A helical minibinder for a VOC domain-containing protein

The target was a VOC domain-containing protein, or possibly one domain of it. Its site was a patch of helices and loops, with a small contribution from a strand.

Here is the target sequence: MTHSWPSHLEVGAVRFARPTAKYDDVLVFYRDVLGLPVLAQWRGHHGYDGVVLGLPGTPVHMELLQHGDPPHIPEPHPENQLVLYLRGPEAVAAAVRRLAEHGHSPVPSANPYWPEHGAVLFQDPDGWQVVLAPWVFGEEPPPTA

And here is the starting binder, 76 residues long: DDDDLSDETRAFLDAFLAFLAAYRNSFRDLFEEFRDSGTSGGSRRKFLRELKSFIRSAINFFRNFFRSFLRRLRRQ

In silico complex, binder last:
Amino acid sequence: MTHSWPSHLEVGAVRFARPTAKYDDVLVFYRDVLGLPVLAQWRGHHGYDGVVLGLPGTPVHMELLQHGDPPHIPEPHPENQLVLYLRGPEAVAAAVRRLAEHGHSPVPSANPYWPEHGAVLFQDPDGWQVVLAPWVFGEEPPPTA
Amino acid sequence: DDDDLSDETRAFLDAFLAFLAAYRNSFRDLFEEFRDSGTSGGSRRKFLRELKSFIRSAINFFRNFFRSFLRRLRRQ
Repeated sequence: MTHSWPSHLEVGAVRFARPTAKYDDVLVFYRDVLGLPVLAQWRGHHGYDGVVLGLPGTPVHMELLQHGDPPHIPEPHPENQLVLYLRGPEAVAAAVRRLAEHGHSPVPSANPYWPEHGAVLFQDPDGWQVVLAPWVFGEEPPPTA
Repeated sequence: DDDDLSDETRAFLDAFLAFLAAYRNSFRDLFEEFRDSGTSGGSRRKFLRELKSFIRSAINFFRNFFRSFLRRLRRQ
């Protein structure tokens, strides 16, 4: 049984866009380390360079932007997170291995929920966390200890 | 001499060792951060909280990972 959506709000895709003062480093993290596909890229469009990265298997995109004259970009809150629900612990292990091979190590979680259910957290070069969870929300319950 | 592990067991061990290595680096970084921040009561509490977080994460992930490995062996 599914929940009904408002008839006037039928979302066909989602994009999160964020500015970064560390564009090249953050792009390397998501494109090269995590392996997210590039869906679009541009330079010098109204003063912006940008890239749109896909999240495979979903209609969700992440956009990274830099400006030639960048404004102040506030530090993220420690729990500003991109949560990737992966299909089982083997997928998480593979992602952890790939991140470790590129010099990244797990970071602690302020919320005990994630470690309680076997999720592993990393931090991108801007300080946003990436949560790798070994279950798919809505398809299965989180693993128990 | 014969040193044949199944491909699945070899993959499990490789993944496990990589996971341990990643967390070893995290513990090293945590220790260095604590050492560099001094030994105030606040620094000590933060260190112990984060250490607990790492230990809990590693144990719970490994338990789930190992349980999944055993399920795959039973399906064969």

The binder laid two helices across the target's helix at Pro89 to Arg97, its loop around Pro106, and its stretch from Pro115 to Val120. Each round made swaps in the best binder so far, which I'll call the working design. Every structure and outcome here was computed, and none was confirmed by experiment.

Round 1. The swaps were Phe19Val, Asn25Gly, Arg56Thr and Phe61Ile. So, this variant versus the starting design: it was predicted to bind far more weakly. Binder Phe61 had nestled among target Pro89, Val92, Ala93, Gly118 and Val120, while Phe19 met target Val120 and Arg56 met target Pro115 and Glu116. The variant could not be placed reliably. Shorter side chains may have thinned the packing, and glycine may have loosened the first helix.

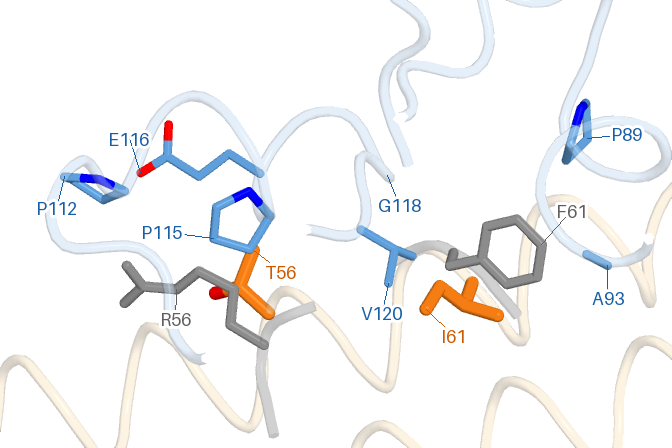
Phe61Ile and Arg56Thr near target Pro89, Pro115, Glu116 and Val120, with old side chains gray, new ones orange and target residues blue. These views use one predicted model apiece and draw its polar contacts as dashes; the text follows the consensus of the predictions, so the two can differ.

Round 2. With Phe19Val, Tyr23Ala, Ser68His and Phe69Tyr, the binder was expected to bind much less strongly. Its Tyr23 had bridged target Pro106 and Val120, and its Ser68 had hydrogen-bonded to target Glu90. No trustworthy complex emerged, perhaps because two rings facing target Val120 disappeared at once.

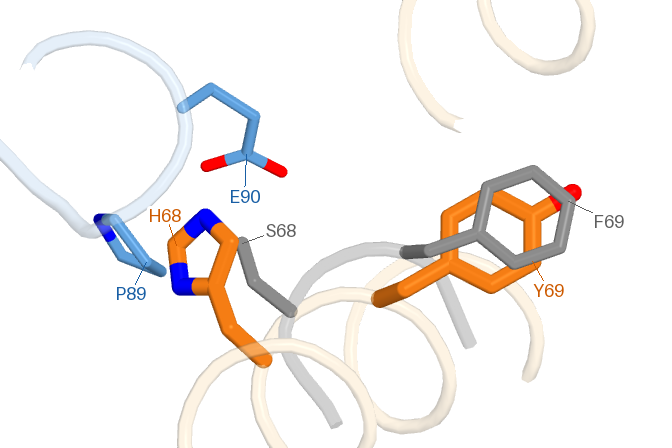
Ser68His and Phe69Tyr beside target Pro89 and Glu90.

Round 3. The Ala18Gln, Asn60Asp, Arg63Pro and Arg72Ala variant was modelled as binding far less tightly than the working design. Binder Asn60 had hydrogen-bonded to the backbone of target Pro115 and Glu116, and Arg72 had formed a salt bridge with target Glu90. The new arrangement was uncertain, but aspartate lacks asparagine's donor group, alanine has no charge, and proline disrupts helices. Any of these could have contributed.

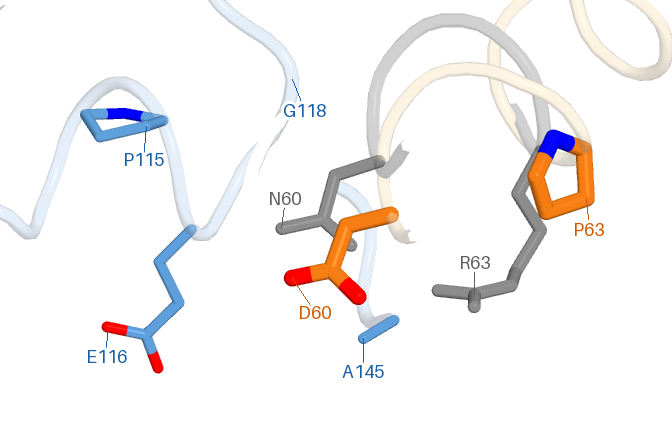
Asn60Asp and Arg63Pro, laid onto the earlier design's pose, near target Pro115, Glu116 and Ala145.

Round 4. Now Ser53His and Phe61Ser versus the working design: predicted binding was much weaker. Binder Ser53 had rested on target Pro108 and hydrogen-bonded to the backbone of target Ser109. With no reliable placement for the variant, I can only suggest that histidine crowded that loop, or that serine at 61 left a nonpolar patch uncovered.

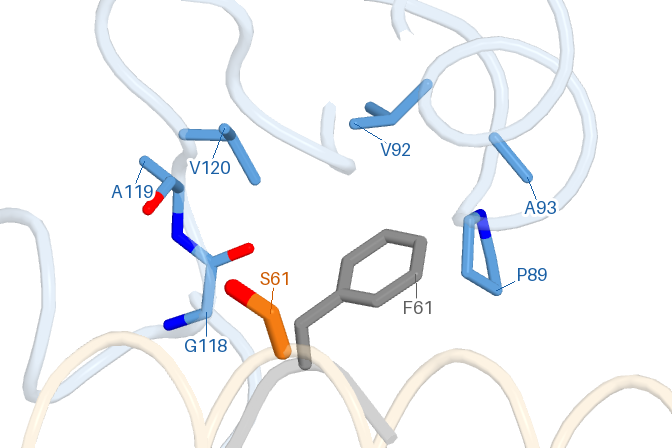
Phe61Ser, overlaid on the earlier pose, among target Pro89, Val92, Ala93 and Val120.

Round 5. Given Phe61Val and Phe65Leu, the binder was predicted to bind about as strongly as before, and the swaps were not kept. Its Val61 reached only target Gly118, while Leu65 held target Pro89 and Glu90 but lost Ala93. New hydrogen bonds, from the backbone of binder Asp14 to target Arg97 and from binder Asn64 to the backbone of target His117, may have compensated. The two rings were apparently replaceable in this combination.

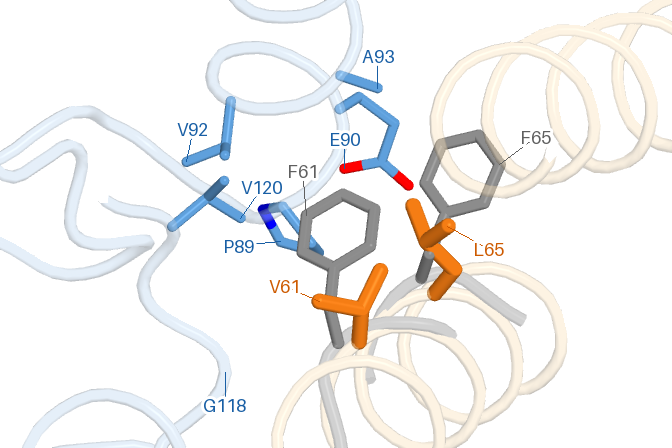
Phe61Val and Phe65Leu facing target Pro89, Glu90, Ala93 and Gly118.

Round 6. The Ala18Gln, Ala22Trp, Glu50Phe and Asn64Tyr variant had far lower computed affinity than the working design. The original residues had touched target Arg97, Pro106, Pro108 and Pro143, respectively. Every replacement was larger, so crowding seemed plausible, though there was no dependable structure to show it.

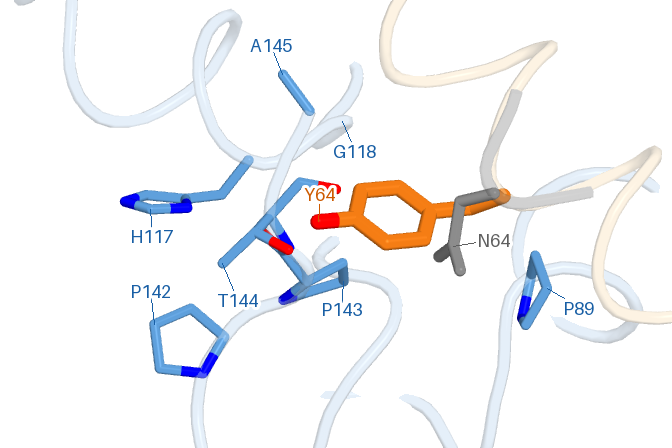
Asn64Tyr, superimposed on the earlier pose, near target Pro89, His117 and Pro143.

Round 7. So, Asp3Glu and Asn64Leu versus the working design: the variant was predicted to bind tighter, and it became the working design. Binder Asn64 had touched target Pro143, and leucine reached target Ala145 too, plausibly suiting those nonpolar neighbors. Meanwhile, binder Arg56 and Asn60 lost their contacts with target Glu116. Binder position 3 had no steady contact before or after, although the swaps were never tested apart.

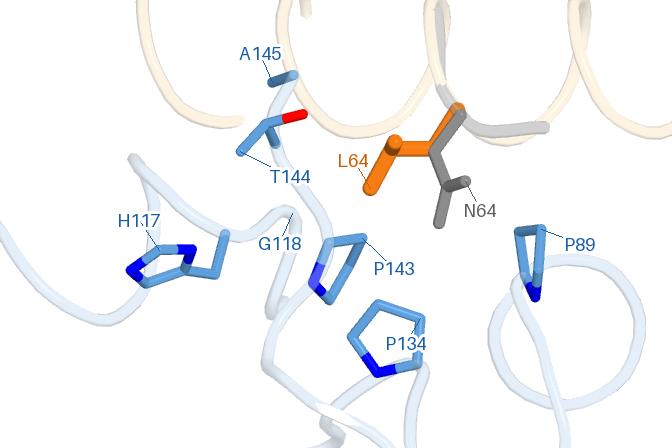
Asn64Leu beside target Pro89, Pro143 and Ala145.

Round 8. With Tyr23Met, Glu50Gln, Phe61Leu and Arg72Glu, the binder was expected to bind far less strongly. Its Met23 let go of target Pro106 and Val120, Gln50 only grazed target Pro108, and Leu61 retained just target Val120. Binder Glu72 lost the salt bridge, now carrying the same charge as target Glu90. The damage appeared to be spread across the interface.

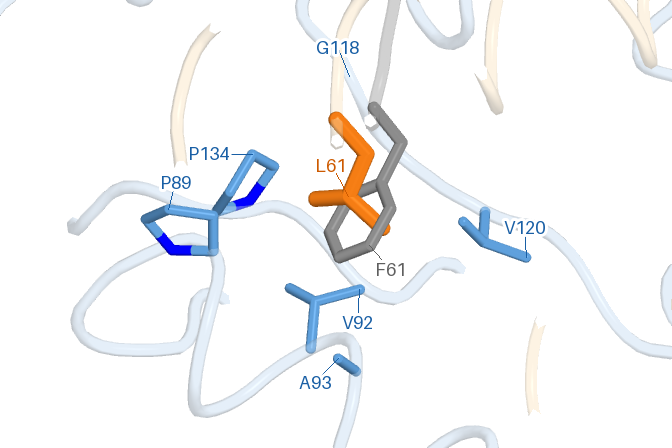
Phe61Leu among target Pro89, Val92, Ala93 and Val120.

Round 9. The Tyr23Phe, Asn25His, Leu64Lys and Phe65Tyr variant was modelled as binding much less tightly than the working design. Binder Leu64 had lain against target Pro143 and Ala145, and Phe65 against target Pro89, Glu90 and Ala93. A charge and a hydroxyl may have suited these largely nonpolar surfaces poorly, but the new contacts could not be established.

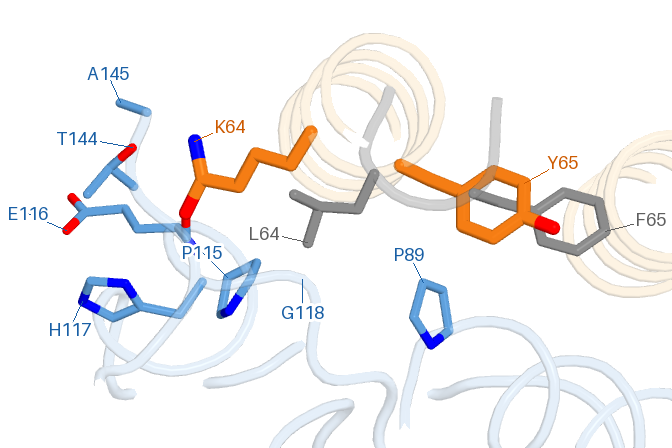
Leu64Lys and Phe65Tyr near target Pro89, His117 and Ala145.

Round 10. Next, Tyr23His, Glu50Asp, Arg56Tyr and Arg63Tyr versus the working design: computed binding was far weaker. Binder Tyr23 had covered target Pro106 and Val120, Glu50 had met target Pro108, and Arg56 had met target Pro115. Histidine and aspartate may have offered too little nonpolar surface, though without a credible complex the cause stayed open.

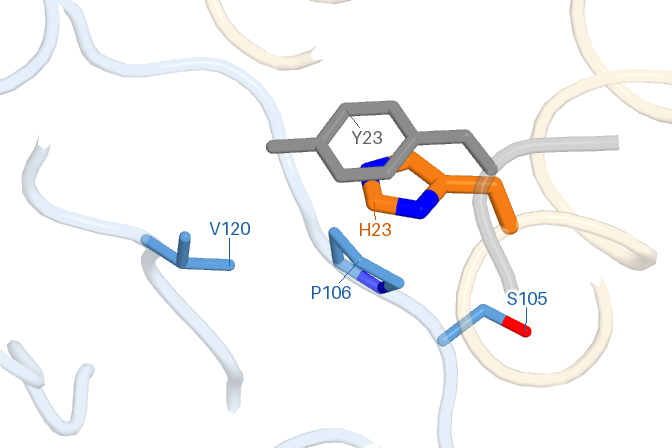
Tyr23His, laid onto the earlier pose, beside target Ser105, Pro106 and Val120.

Round 11. Given Tyr23Phe and Phe54Leu, the binder was predicted to bind more strongly, and both swaps were carried forward. Its Phe23 kept tyrosine's contacts with target Pro106 and Val120, while Leu54 stayed on target Val107 and Pro108 but left Pro106. No new contact explained the gain. Perhaps shedding a hydroxyl and some bulk let the pair fit this nonpolar loop more comfortably.

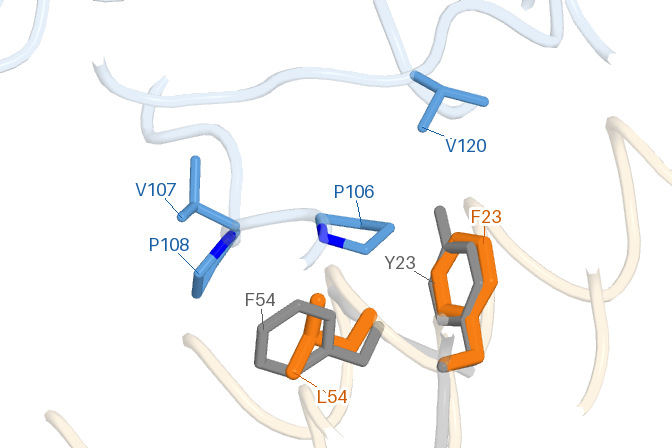
Phe54Leu and Tyr23Phe around target Pro106, Val107, Pro108 and Val120.

Round 12. The Asn60His and Phe61Leu variant was expected to bind less tightly than the working design. Binder His60 touched target Glu116 and Ala145 but lacked asparagine's hydrogen bond to the backbone of target Pro115. Binder Leu61 kept target Pro89, Val92 and Val120 while losing Ala93 and Gly118. Either loss may have outweighed a new contact between binder Leu64 and target Pro89.

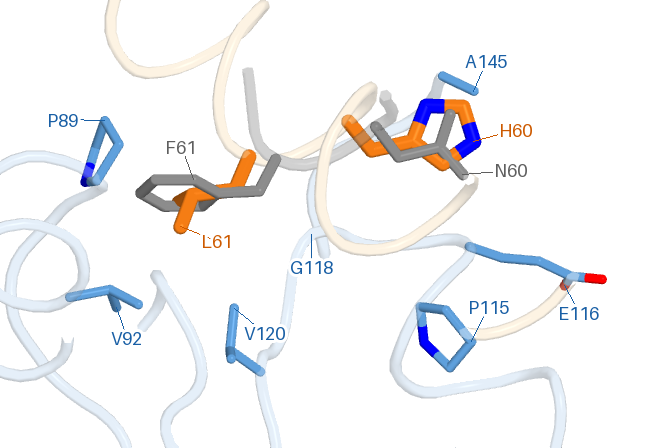
Phe61Leu and Asn60His near target Pro89, Pro115, Glu116 and Val120.

Round 13. Then Ala18Arg and Phe61Lys versus the working design: predicted binding was far weaker. Binder Ala18 had sat against target Arg97, so arginine risked bringing like charges together. Lysine at 61 risked burying a charge where the ring had met target Val92 and Val120. Both remained inferences, since the variant found no convincing position on the target.

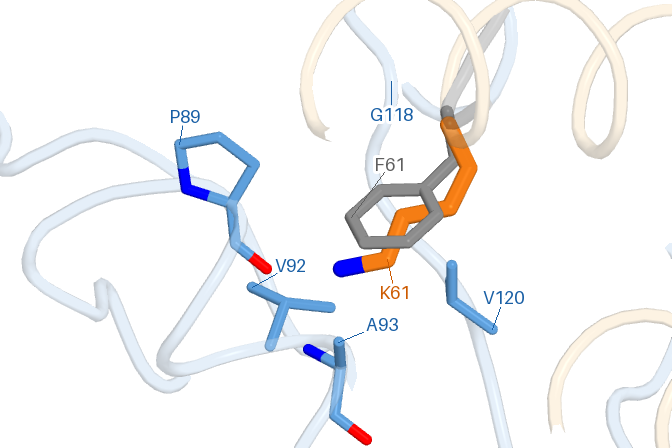
Phe61Lys, overlaid on the earlier pose, among target Pro89, Val92, Ala93 and Val120.

Round 14. With Glu50Gln and Phe65Asn, the binder was modelled as binding less strongly. Its Gln50 still rested on target Pro108, but Asn65 merely brushed target Pro89, Glu90 and Ala93, which the ring had covered. On the first helix, binder Phe19 gained target Ala93, Val96 and Arg97, while Ala22 and Ser26 lost their packing against target Pro106, and Phe23 left target Val120. The binder may have settled into a poorer fit.

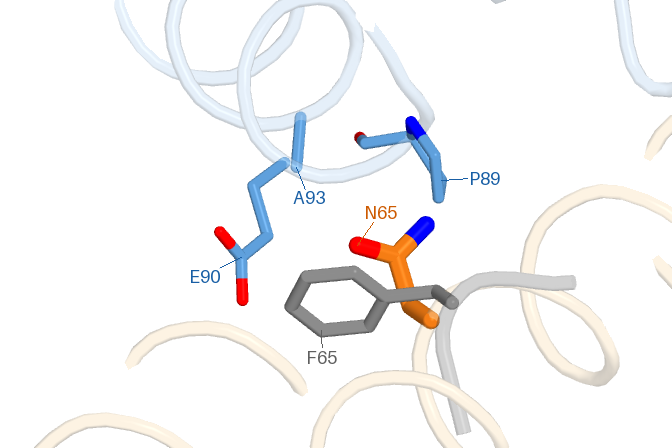
Phe65Asn facing target Pro89, Glu90 and Ala93.

Round 15. The Phe23Gly, Ser26Pro, Glu50Trp and Asn60Ile variant had much lower computed affinity than the working design. Binder Ser26 and Asn60 had hydrogen-bonded to the target backbone at Pro106 and Pro115, which neither new side chain could do. Glycine also removed a ring and, with proline, may have destabilized the first helix. The resulting complex was too uncertain to interpret.

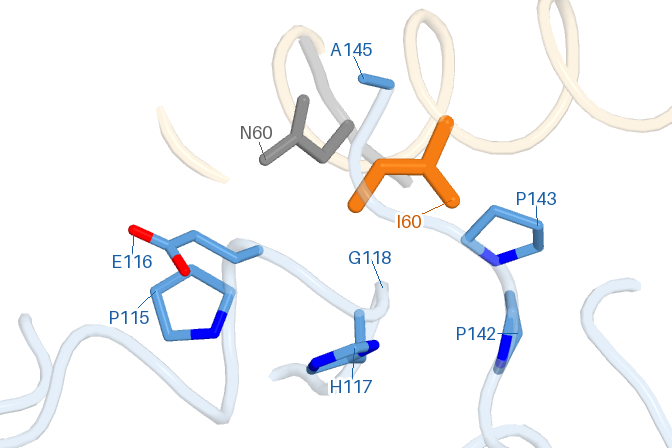
Asn60Ile near target Pro115, Glu116 and Ala145.

Round 16. So, Ala15Asp, Phe19Val, Glu50Gln and Arg72Lys versus the working design: the variant was predicted to bind tighter, and all four swaps were kept. Binder Ala15 had hardly reached target Ala93, whereas aspartate lay against it and formed a salt bridge with target Arg97. Binder Phe19 had by now no steady contact, but valine met target Ala93 and Val96. Binder Gln50 stayed on target Pro108, and Lys72 gave up the salt bridge to target Glu90. The gains along the target helix may have outweighed that loss, though no swap was isolated.

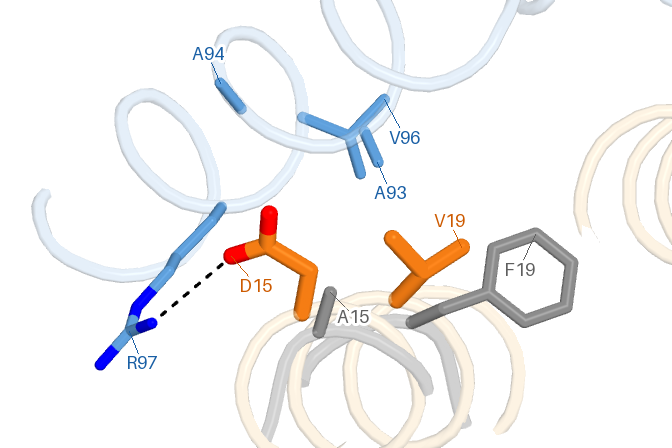
Ala15Asp and Phe19Val beside target Ala93, Val96 and Arg97.

Round 17. Given Ala18Ser, Phe23His, Leu54Asn and Arg67Tyr, the binder was expected to bind less strongly. Its Ser18 still touched target Arg97, but His23 lost target Val120, Asn54 only skimmed target Val107 and Pro108, and Tyr67 lacked arginine's hydrogen bond to the backbone of target Thr144. Reduced nonpolar packing and the missing bond could both have mattered.

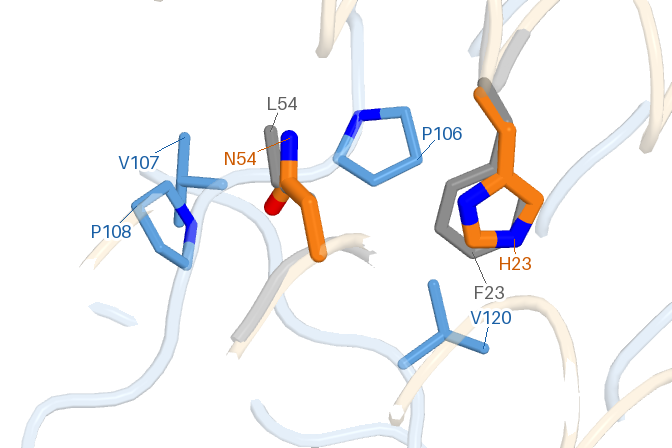
Leu54Asn and Phe23His around target Pro106, Val107, Pro108 and Val120.

The best design came from round 16 and was predicted to bind far more strongly than the start. It carried Asp3Glu, Ala15Asp, Phe19Val, Tyr23Phe, Glu50Gln, Phe54Leu, Asn64Leu and Arg72Lys.

Here is its sequence: DDEDLSDETRAFLDDFLAVLAAFRNSFRDLFEEFRDSGTSGGSRRKFLRQLKSLIRSAINFFRLFFRSFLRKLRRQ

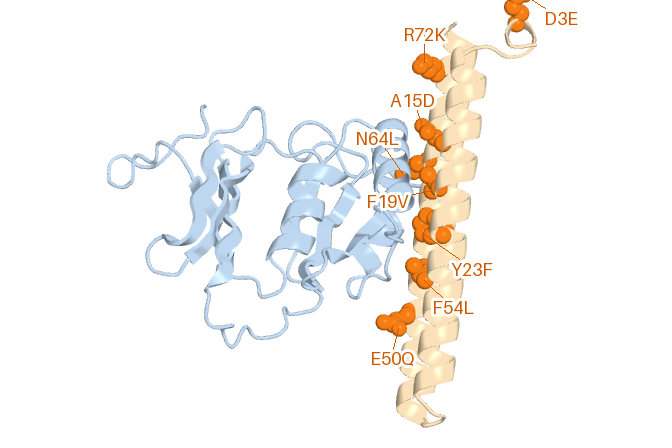
The final complex, with the target pale blue, the binder pale orange and side chains that differ from the start as orange spheres.

So what did this target want? The predictions favored a nonpolar binder face with well-fitted side chains: Val19 against target Ala93 and Val96, Phe23 across target Pro106 and Val120, and Leu54 on target Val107 and Pro108. Binder Phe61, Leu64 and Phe65 gathered around target Pro89, although valine at 61 with leucine at 65 did about as well as the rings in the starting design. Around that face, the favored design paired Asp15 with target Arg97 and used Ser26, Ser53, Asn60, Arg63 and Arg67 to hydrogen-bond to the target backbone. Its Ser68 bonded to target Glu90, where a salt bridge appeared optional.

Because swaps always came in groups, the warnings were less certain. The predictions disfavored variants with polar or charged side chains at binder positions 54, 61 or 65, with a small or more polar replacement for the ring at 23, with bulk at 18 or 22, without asparagine at 60, or with glycine or proline introduced into a helix.